# Side-chain replacements in an antibody Fv modelled against Cas2

The starting design is an antibody Fv that sits across a mostly helical face of Cas2, a bacterial CRISPR-associated endoribonuclease. Structures and outcomes alike are computer predictions, with nothing measured in a lab.

Target: MFIVVSYDIKEDNRRLKVFKTLKNFGQWVQFSVFECNLSKIDYLKMRARLEELIKPEEGDSIRFYFLCEIDIKKIERIGGTQPLPEEAIIL

Starting design: VH: QITLKESGPTLVKPTQTLTLTCTVSGFSLTDDPVNWIRQPPGKALEWLGVIRVVGNTNYNAAFMSRLTITKDNSKNQVVLTMNNMDPVDTATYYCAREYNGTDDDPIDYWGQGTLVTVSS VL: DIQMTQSPSSLSASVGDRVTITCKASQDILKDAAWYQQKPGKAPKLLIYDTSNRHTGVPDRFSGSGYGTDFTFTISSLQPEDIATYFCQQYYEDSATFGQGTKLEIK

Modelled complex:
């Protein structure tokens, strides 16, 4: 599953923990944006950890954009980090 | 419970490639990252890199041109490969678990370390 | 990289003394500091993480405090088994860095 994760976290320490959590599952591509290539199980692990960290009542938000193969091919980038390399997945 | 153990050669010649294997027990490589850290004799610890839950890696910029970390989740093994060894790379090499929790992610368990000597 | 400057480099104290070691980060690391104990020929052992939290099984004579750039590690009543080198670490960034260490000896 290819997932773009975008977040807006109000408190500095909480934001750092969200950032560190996302680094375990994907690639930082720009401020508050990660690109992840995950199995369903790893996505559920990531989501569960993020849900425990954030405080929606304080204005925190996270968005998960699931892209199919066609949408991935349409991604355009100007500047910034190179995309996470496609790794061979044994099917 | 949680253990990590480094294994591999203790003597390497200059220019050769070092390969060290970290075998873990008591946790899954699909749950927690593993770091590699070295300590030259009488000197400070140096962080080399980390391999994370989904196989993504981060490396110390000073070593990234010659450093590769890989893993095999089913064998509970993390492998450090370091090219073009030099006498200044003589150090004790440790693998260590990074706790992958919701609040804190310290390096909490270390292997015993293995001394690698680089000399002619 | 974020540098961790530790002081003193060595320290000699008596059993029962209060021992204080400091660590200064070259930039704001919030509370992402840890303290380790390393005995000769042994791997480091985590004592304090997240500035002030004791790791499992660590005696309560070990404590930490600080925020931002200035961090302090304290042994409230020095015991003979506390002879070791102590060092701080930042994990604010992926490129973790360690202090140079403080060698602690008993008078």
């Amino acid at each position: 599953m290819f997932i773009v994760v975008s977040y807006d976290i109000k408190e500095d320490n909480r934001r750092l923990k969200v950032f560190k959590t996302l680094k375990n599952f994907g690639q930082w591509v720009q401020f508050s944006v990660f690109e992840c290539n995950l199995s369903k199980i790893d996505y559920l692990k990531m989501r569960a950890r993020l849900e425990e960290l954030i405080k929606p009542e304080e204005g925190d938000s996270i968005r998960f954009y699931f892209l199919c193969e066609i949408d991935i091919k349409k991604i355009e980038r100007i500047g910034g980090t190179q995309p996470l390399p496609e790794e061979a997945i044994i099917l | 419970q949680i253990t990590l153990k480094e294994s591999g050669p203790t003597l390497v010649k200059p220019t050769q490639t070092l390969t060290l294997t970290c075998t873990v027990s008591g946790f899954s490589l699909t749950d927690d990252p593993v770091n590699w850290i070295r300590q030259p004799p009488g000197k400070a610890l140096e962080w080399l890199g980390v391999i994370r839950v989904v196989g993504n890696t981060n490396y110390n910029a000073a070593f990234m041109s010659r450093l590769t970390i890989t893993k095999d989740n089913s064998k509970n093994q993390v492998v450090l490969t370091m090219n073009n060894m030099d006498p200044v790379d003589t150090a004790t090499y440790y693998c260590a678990r990074e706790y992958n929790g919701t609040d804190d992610d310290p390096i909490d368990y270390w292997g015993q370390g293995t001394l690698v000597t680089v000399s002619s | 990289d974020i540098q961790m400057t530790q002081s003193p480099s060595s320290l000699s104290a008596s059993v029962g003394d209060r021992v204080t070691i400091t660590c200064k980060a070259s930039q704001d690391i919030l509370k992402d500091a840890a303290w380790y104990q390393q005995k000769p020929g042994k791997a480091p052992k985590l004592l304090i993480y997240d500035t002030s939290n004791r790791h499992t099984g660590v005696p309560d004579r070990f404590s930490g405090s600080g925020y931002g750039t200035d961090f302090t590690f304290t042994i409230s009543s020095l015991q003979p088994e506390d002879i070791a080198t102590y060092f701080c670490q930042q994990y604010y960034e992926d490129s973790a860095t360690f202090g140079q260490g403080t060698k602690l000896e008993i008078k």

Binder residues are marked HC (heavy chain) or LC (light chain), and unmarked residues belong to the target. Numbering runs sequentially along each chain.

The HC loops rest against N24, F25 and R49, while LC D32 and LC D94 form salt bridges with K20 and K23. Each variant is compared with the parent sequence, the best design up to that point.

## 1. HC D104R

What happens when HC D104, which forms a salt bridge with K17, reverses its charge? The variant performs on a par with the parent sequence in silico and is not kept. Arginine lies against N13 and hydrogen-bonds to it, which may offset the lost bridge.

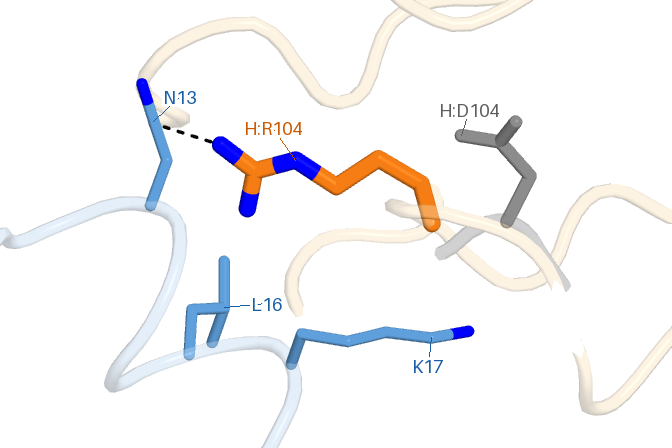
HC D104R beside N13, L16 and K17, with the old side chain gray, the new one orange and target residues blue. Dashes in these pictures mark polar contacts in a single prediction; only those that persist from model to model count as bonds in the text.

## 2. HC N100F

HC N100 hydrogen-bonds to N24 and touches R49, so how does phenylalanine fare there? It outperforms the parent sequence by a wide margin in silico and is carried forward. The ring contacts T21, N24, F25 and R49, and the backbone keeps its hydrogen bond to R49. Filling this partly nonpolar site probably outweighs losing the bond to N24.

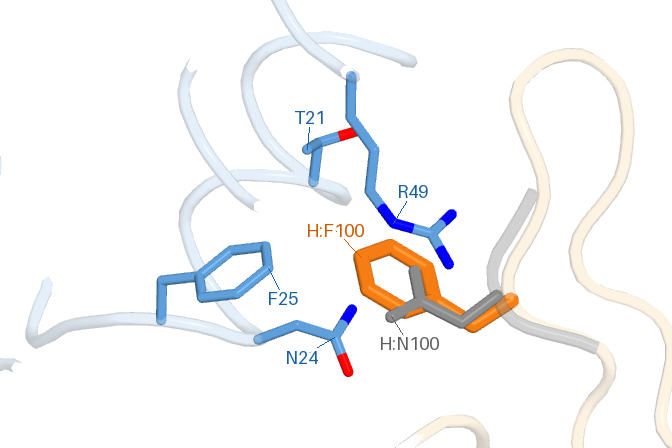
HC N100F among T21, N24, F25 and R49.

## 3. HC P33S/R52L

What comes of replacing both HC P33, which grazes N24, and HC R52, which lies against N24 and the like-charged K23? In silico, the pair greatly underperforms the parent sequence. No reliable binding arrangement emerges, so contacts cannot explain the loss or assign it to either replacement.

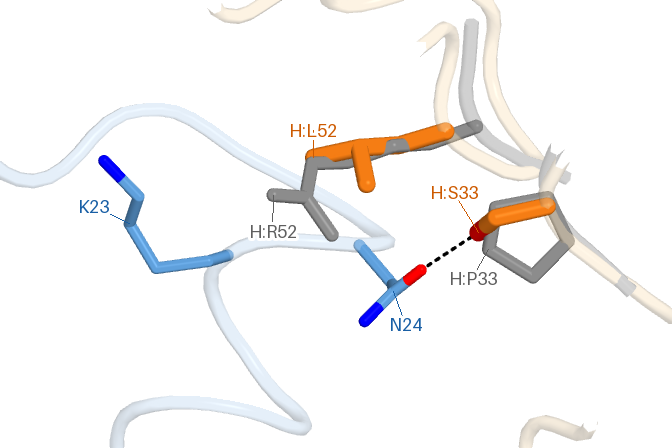
HC P33S/R52L near K23 and N24.

## 4. LC Y91D/D94L

LC Y91 bonds to K20 through its backbone, while LC D94 pairs with K23 and makes a backbone bond to E86. What if both change? The variant outperforms the parent sequence in silico, and both replacements stay. The Fv shifts, LC D91 retains the backbone bond, and LC L94 nestles against F19, K23 and W28. Covering those aromatics plausibly helps, though neither replacement is tested alone.

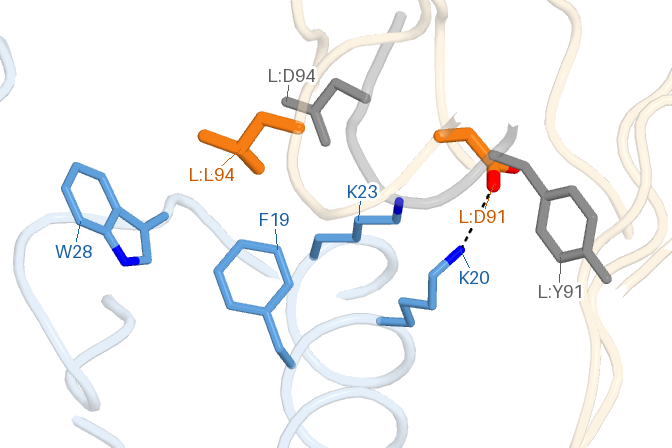
LC Y91D/D94L with F19, K20, K23 and W28.

## 5. HC D105Q

HC D105 leans on K20 and forms a salt bridge with it. How does neutral glutamine compare? It outperforms aspartate in silico and joins the parent sequence. Glutamine still touches K20, and LC E93 now meets W28. Since LC D32 already pairs with K20, a second acid may not repay the cost of shedding its water.

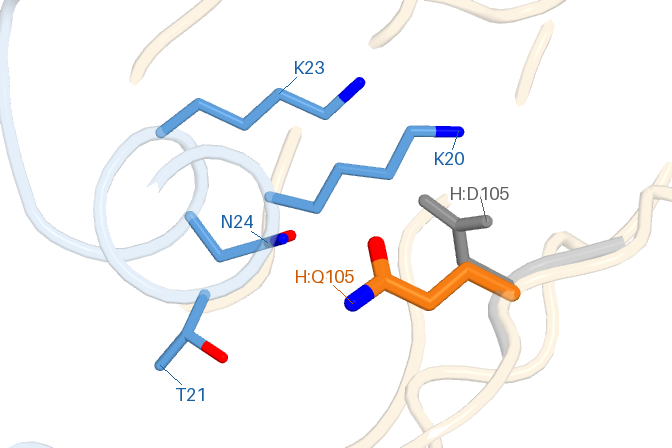
HC D105Q beside K20, T21, K23 and N24.

## 6. HC N56M

What does methionine do in place of HC N56, which hydrogen-bonds to the backbone of K23 and G26? The variant matches the parent sequence in silico and is set aside. Contact with G26 and Q27 seems to be an even trade for those bonds.

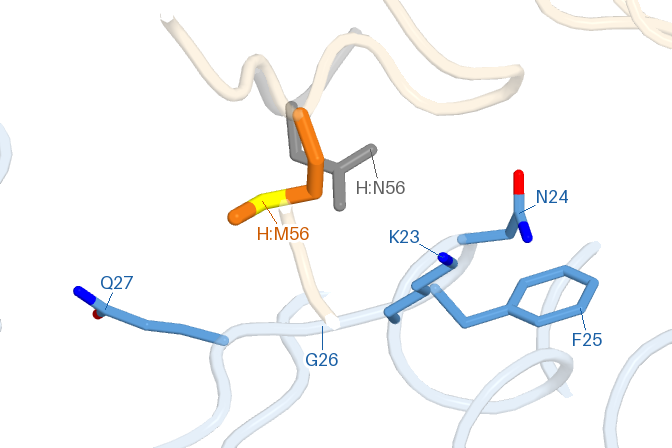
HC N56M near K23, G26 and Q27.

## 7. HC F100S

HC F100 contacts T21, N24, F25 and R49. What follows when it becomes serine? The variant underperforms the parent sequence heavily in silico. Only the backbone bond to R49 survives here, and HC T102 leaves E52 and L53. Serine is probably too small to fill the site.

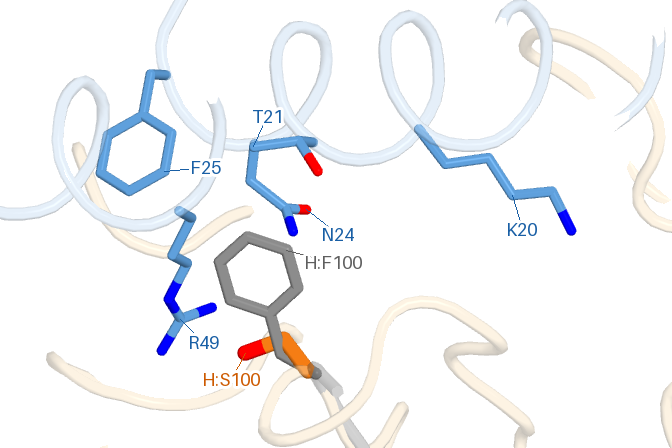
HC F100S with T21, N24, F25 and R49.

## 8. HC Q105D/LC D32I

What if two neighbors of K20 change together, HC Q105 touching it and LC D32 pairing with its charge? The result underperforms the parent sequence by a large margin in silico. The restored aspartate hardly reaches K20, and isoleucine rests on L16 and K20. Losing the lysine's salt bridge may contribute, as may undoing the earlier glutamine replacement.

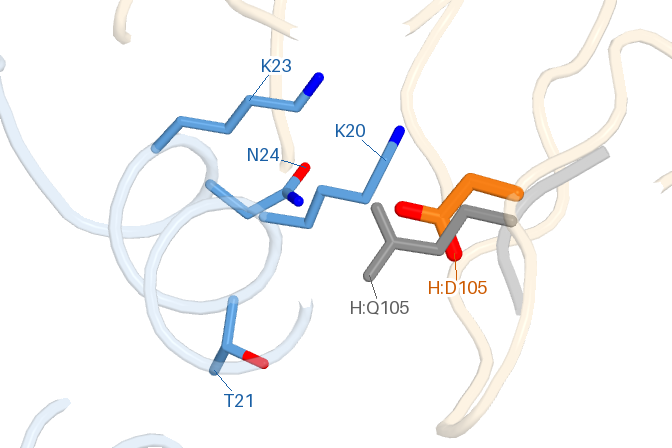
HC Q105D near K20, T21, K23 and N24.

## 9. HC F100S/D103S

How do two serines fare in place of HC F100, set among T21, N24, F25 and R49, and HC D103, paired with K17? They strongly underperform the parent sequence in silico. The Fv shifts, the ring's contacts vanish, and HC S103 touches K17 and L53 without a salt bridge. HC F100S alone causes a large loss, so the second replacement's effect is unclear.

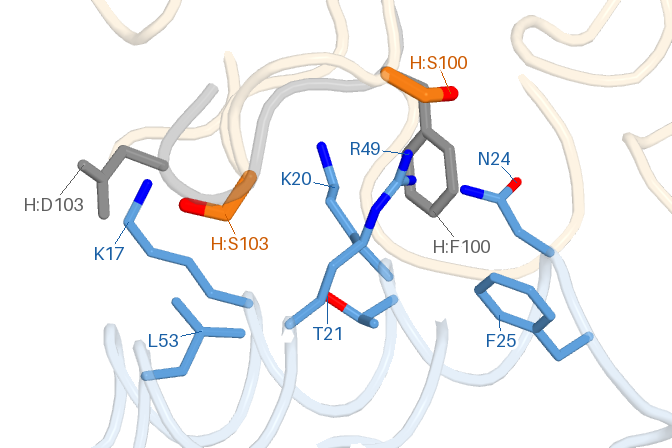
HC F100S/D103S with K17, N24, F25, R49 and L53.

## 10. HC D103Y/LC D32L

HC D103 and LC D32 form salt bridges with K17 and K20, respectively. What do uncharged replacements bring? In silico, the variant underperforms the parent sequence badly. Tyrosine touches K17 and L53 and hydrogen-bonds to E52 and the R49 backbone, while leucine meets L16. These contacts apparently cannot make up for two lost bridges, although each replacement's share is unknown.

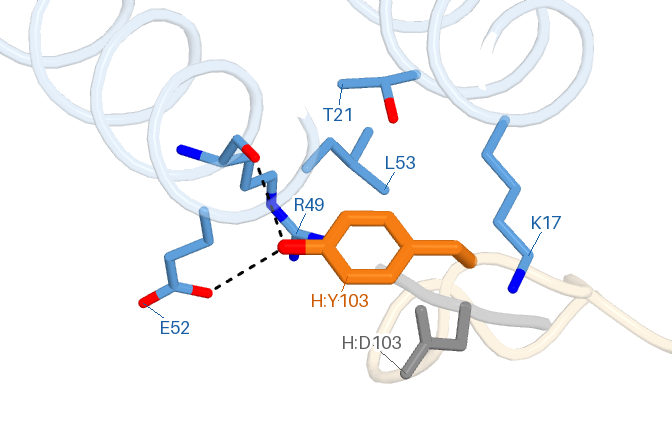
HC D103Y among K17, R49, E52 and L53.

## 11. HC R52N/F100E

HC R52 touches K23 and bonds to N24, and HC F100 spans T21, N24, F25 and R49. How do asparagine and glutamate compare? Together they underperform the parent sequence greatly in silico. Asparagine bonds to the target backbone, while glutamate bonds to N24 and pairs with R49. These polar links probably fail to cover the loss of the ring and of the HC N56 hydrogen bonds.

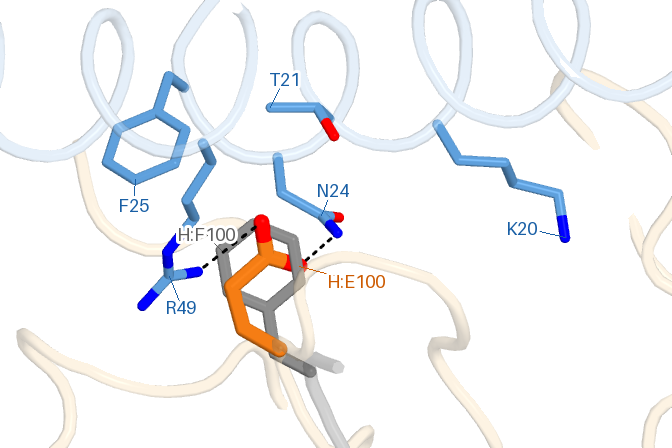
HC F100E beside T21, N24, F25 and R49.

## 12. HC F100L/LC L94E

What if leucine takes the HC F100 site among T21, N24, F25 and R49, while glutamate replaces LC L94 against F19, K23 and W28? This variant underperforms the parent sequence in silico. Leucine misses T21 and F25, and glutamate retains only W28. Reduced nonpolar contact at either site could be responsible.

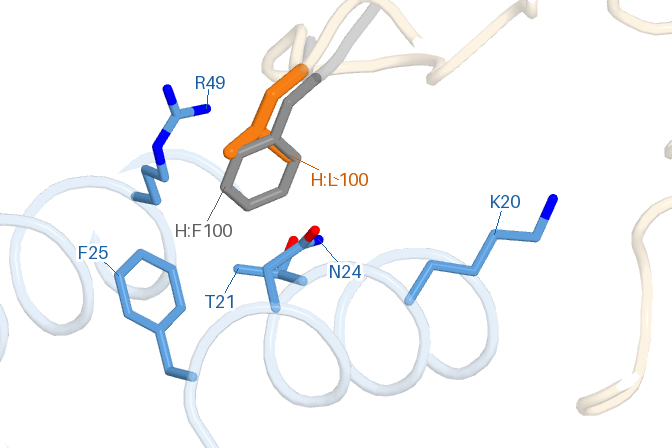
HC F100L with T21, N24, F25 and R49.

## 13. HC V53H/LC L94Y

HC V53 touches N24, and LC L94 touches F19, K23 and W28. What do rings do at these positions? They underperform the parent sequence in silico. Histidine adds F25, and tyrosine adds I89 and a bond to the W28 backbone, but HC T102 loses E52 and LC E93 loses W28. The contacts offer no clear explanation.

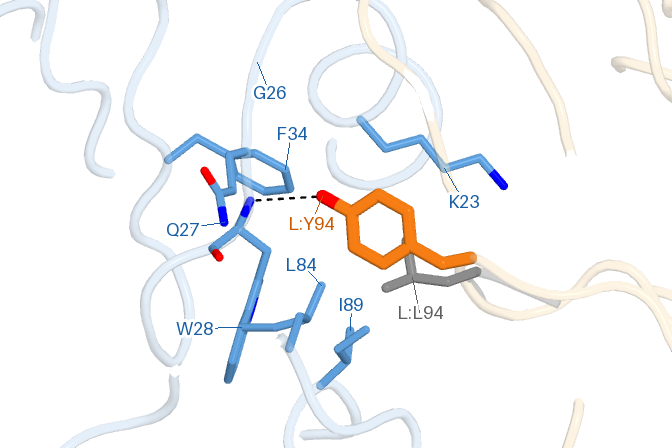
LC L94Y near K23, W28 and I89.

## 14. LC K31E/D32S

What results from replacing LC K31, which only brushes N13, along with LC D32, the salt-bridge partner of K20? The variant is about level with the parent sequence in silico and is not adopted. Glutamate stays peripheral, and serine hydrogen-bonds to K20. A polar partner may be enough for that lysine, though the neighboring charge reversal could be compensating.

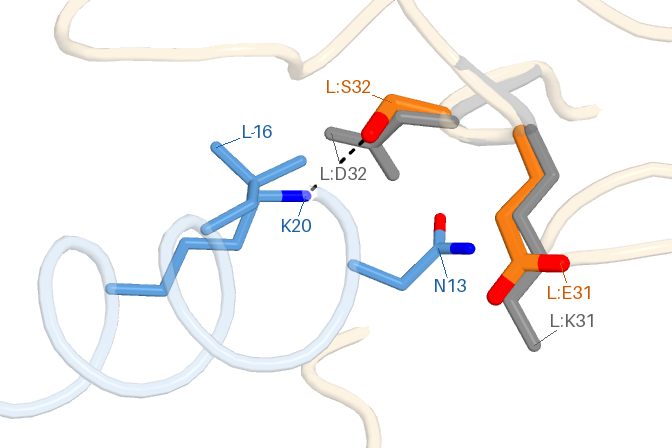
LC K31E/D32S beside N13, L16 and K20.

## 15. HC V54R

HC V54 sits against F25, L38 and D42. How does arginine fare? It underperforms valine in silico. It keeps F25 and L38 but loses D42 despite their opposite charges, and HC N56 loses its bond to G26. The site seems to prefer a compact, nonpolar side chain.

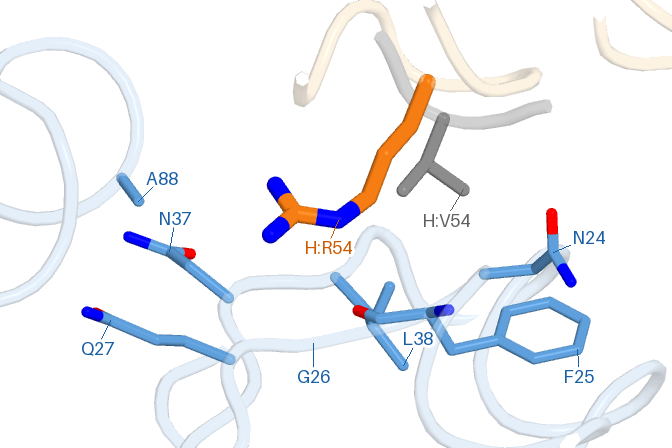
HC V54R near F25, G26 and L38.

## 16. HC F100Y

What does adding a hydroxyl do to HC F100, the ring against T21, N24, F25 and R49? The variant underperforms the parent sequence sharply in silico. Tyrosine keeps all those contacts and adds a bond to the T21 backbone, so contacts alone do not explain the loss. The hydroxyl may be costly to bury in a tight space.

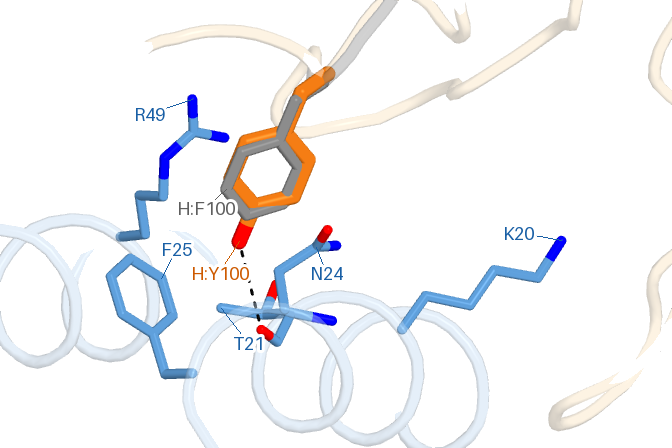
HC F100Y among T21, N24, F25 and R49.

## 17. HC V54D

What happens when aspartate replaces HC V54 next to F25, L38 and D42? It underperforms the parent sequence by far in silico, and no dependable complex is predicted. An acid beside nonpolar residues and the negative D42 is plausibly unfavorable, but there are no contacts to confirm this.

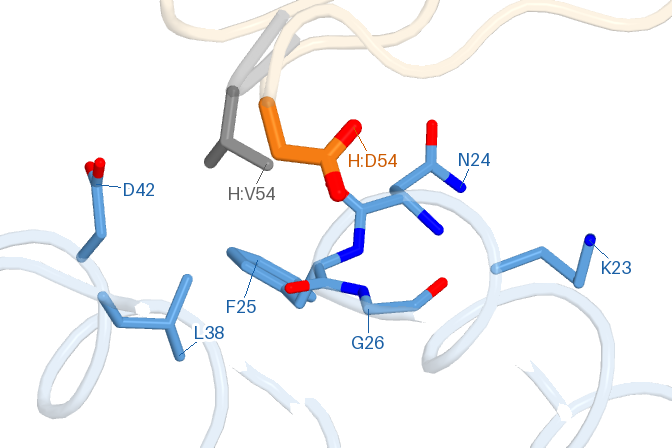
HC V54D with F25, L38 and D42.

## The final design and what Cas2 wants

Variant 5 is the best overall. It carries HC N100F/D105Q and LC Y91D/D94L, and greatly outperforms the starting design in silico.

Final design: VH: QITLKESGPTLVKPTQTLTLTCTVSGFSLTDDPVNWIRQPPGKALEWLGVIRVVGNTNYNAAFMSRLTITKDNSKNQVVLTMNNMDPVDTATYYCAREYFGTDDQPIDYWGQGTLVTVSS VL: DIQMTQSPSSLSASVGDRVTITCKASQDILKDAAWYQQKPGKAPKLLIYDTSNRHTGVPDRFSGSGYGTDFTFTISSLQPEDIATYFCQQDYELSATFGQGTKLEIK

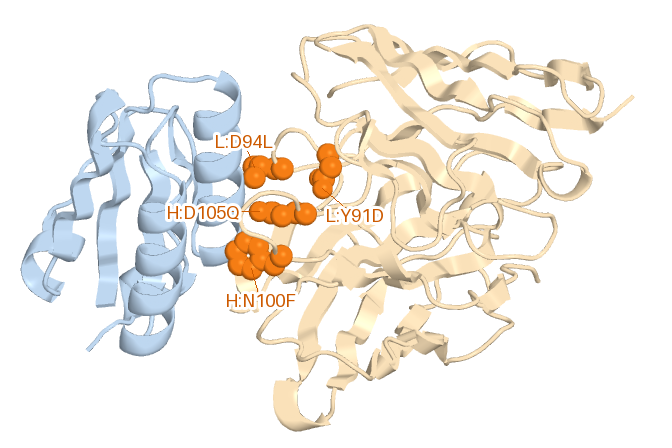
The final complex, with Cas2 pale blue, the binder pale orange and side chains that differ from the start as orange spheres.

The predictions favor well-fitted nonpolar side chains at three positions. The clearest is phenylalanine at HC 100, against T21, N24, F25 and R49, where asparagine, serine and even tyrosine do far worse. At HC 54, valine suits F25 and L38 better than either charge tried. At LC 94, leucine appears to suit F19 and W28, though that evidence comes from paired replacements.

Around these, the predictions favor polar partners for the target's lysines. In the final model, HC D103 pairs with K17, LC D32 with K20 and LC D91 with K23, while neutral glutamine is preferred to another acid at HC 105. HC 56 and HC 104 each tolerate the one replacement tried.

The predictions argue against altering the HC F100 ring or charging HC 54. Less certainly, since these changes never come alone, they also disfavor a nonpolar LC 32 and the removal of HC R52. Extra hydrogen bonds do not by themselves mean stronger predicted binding.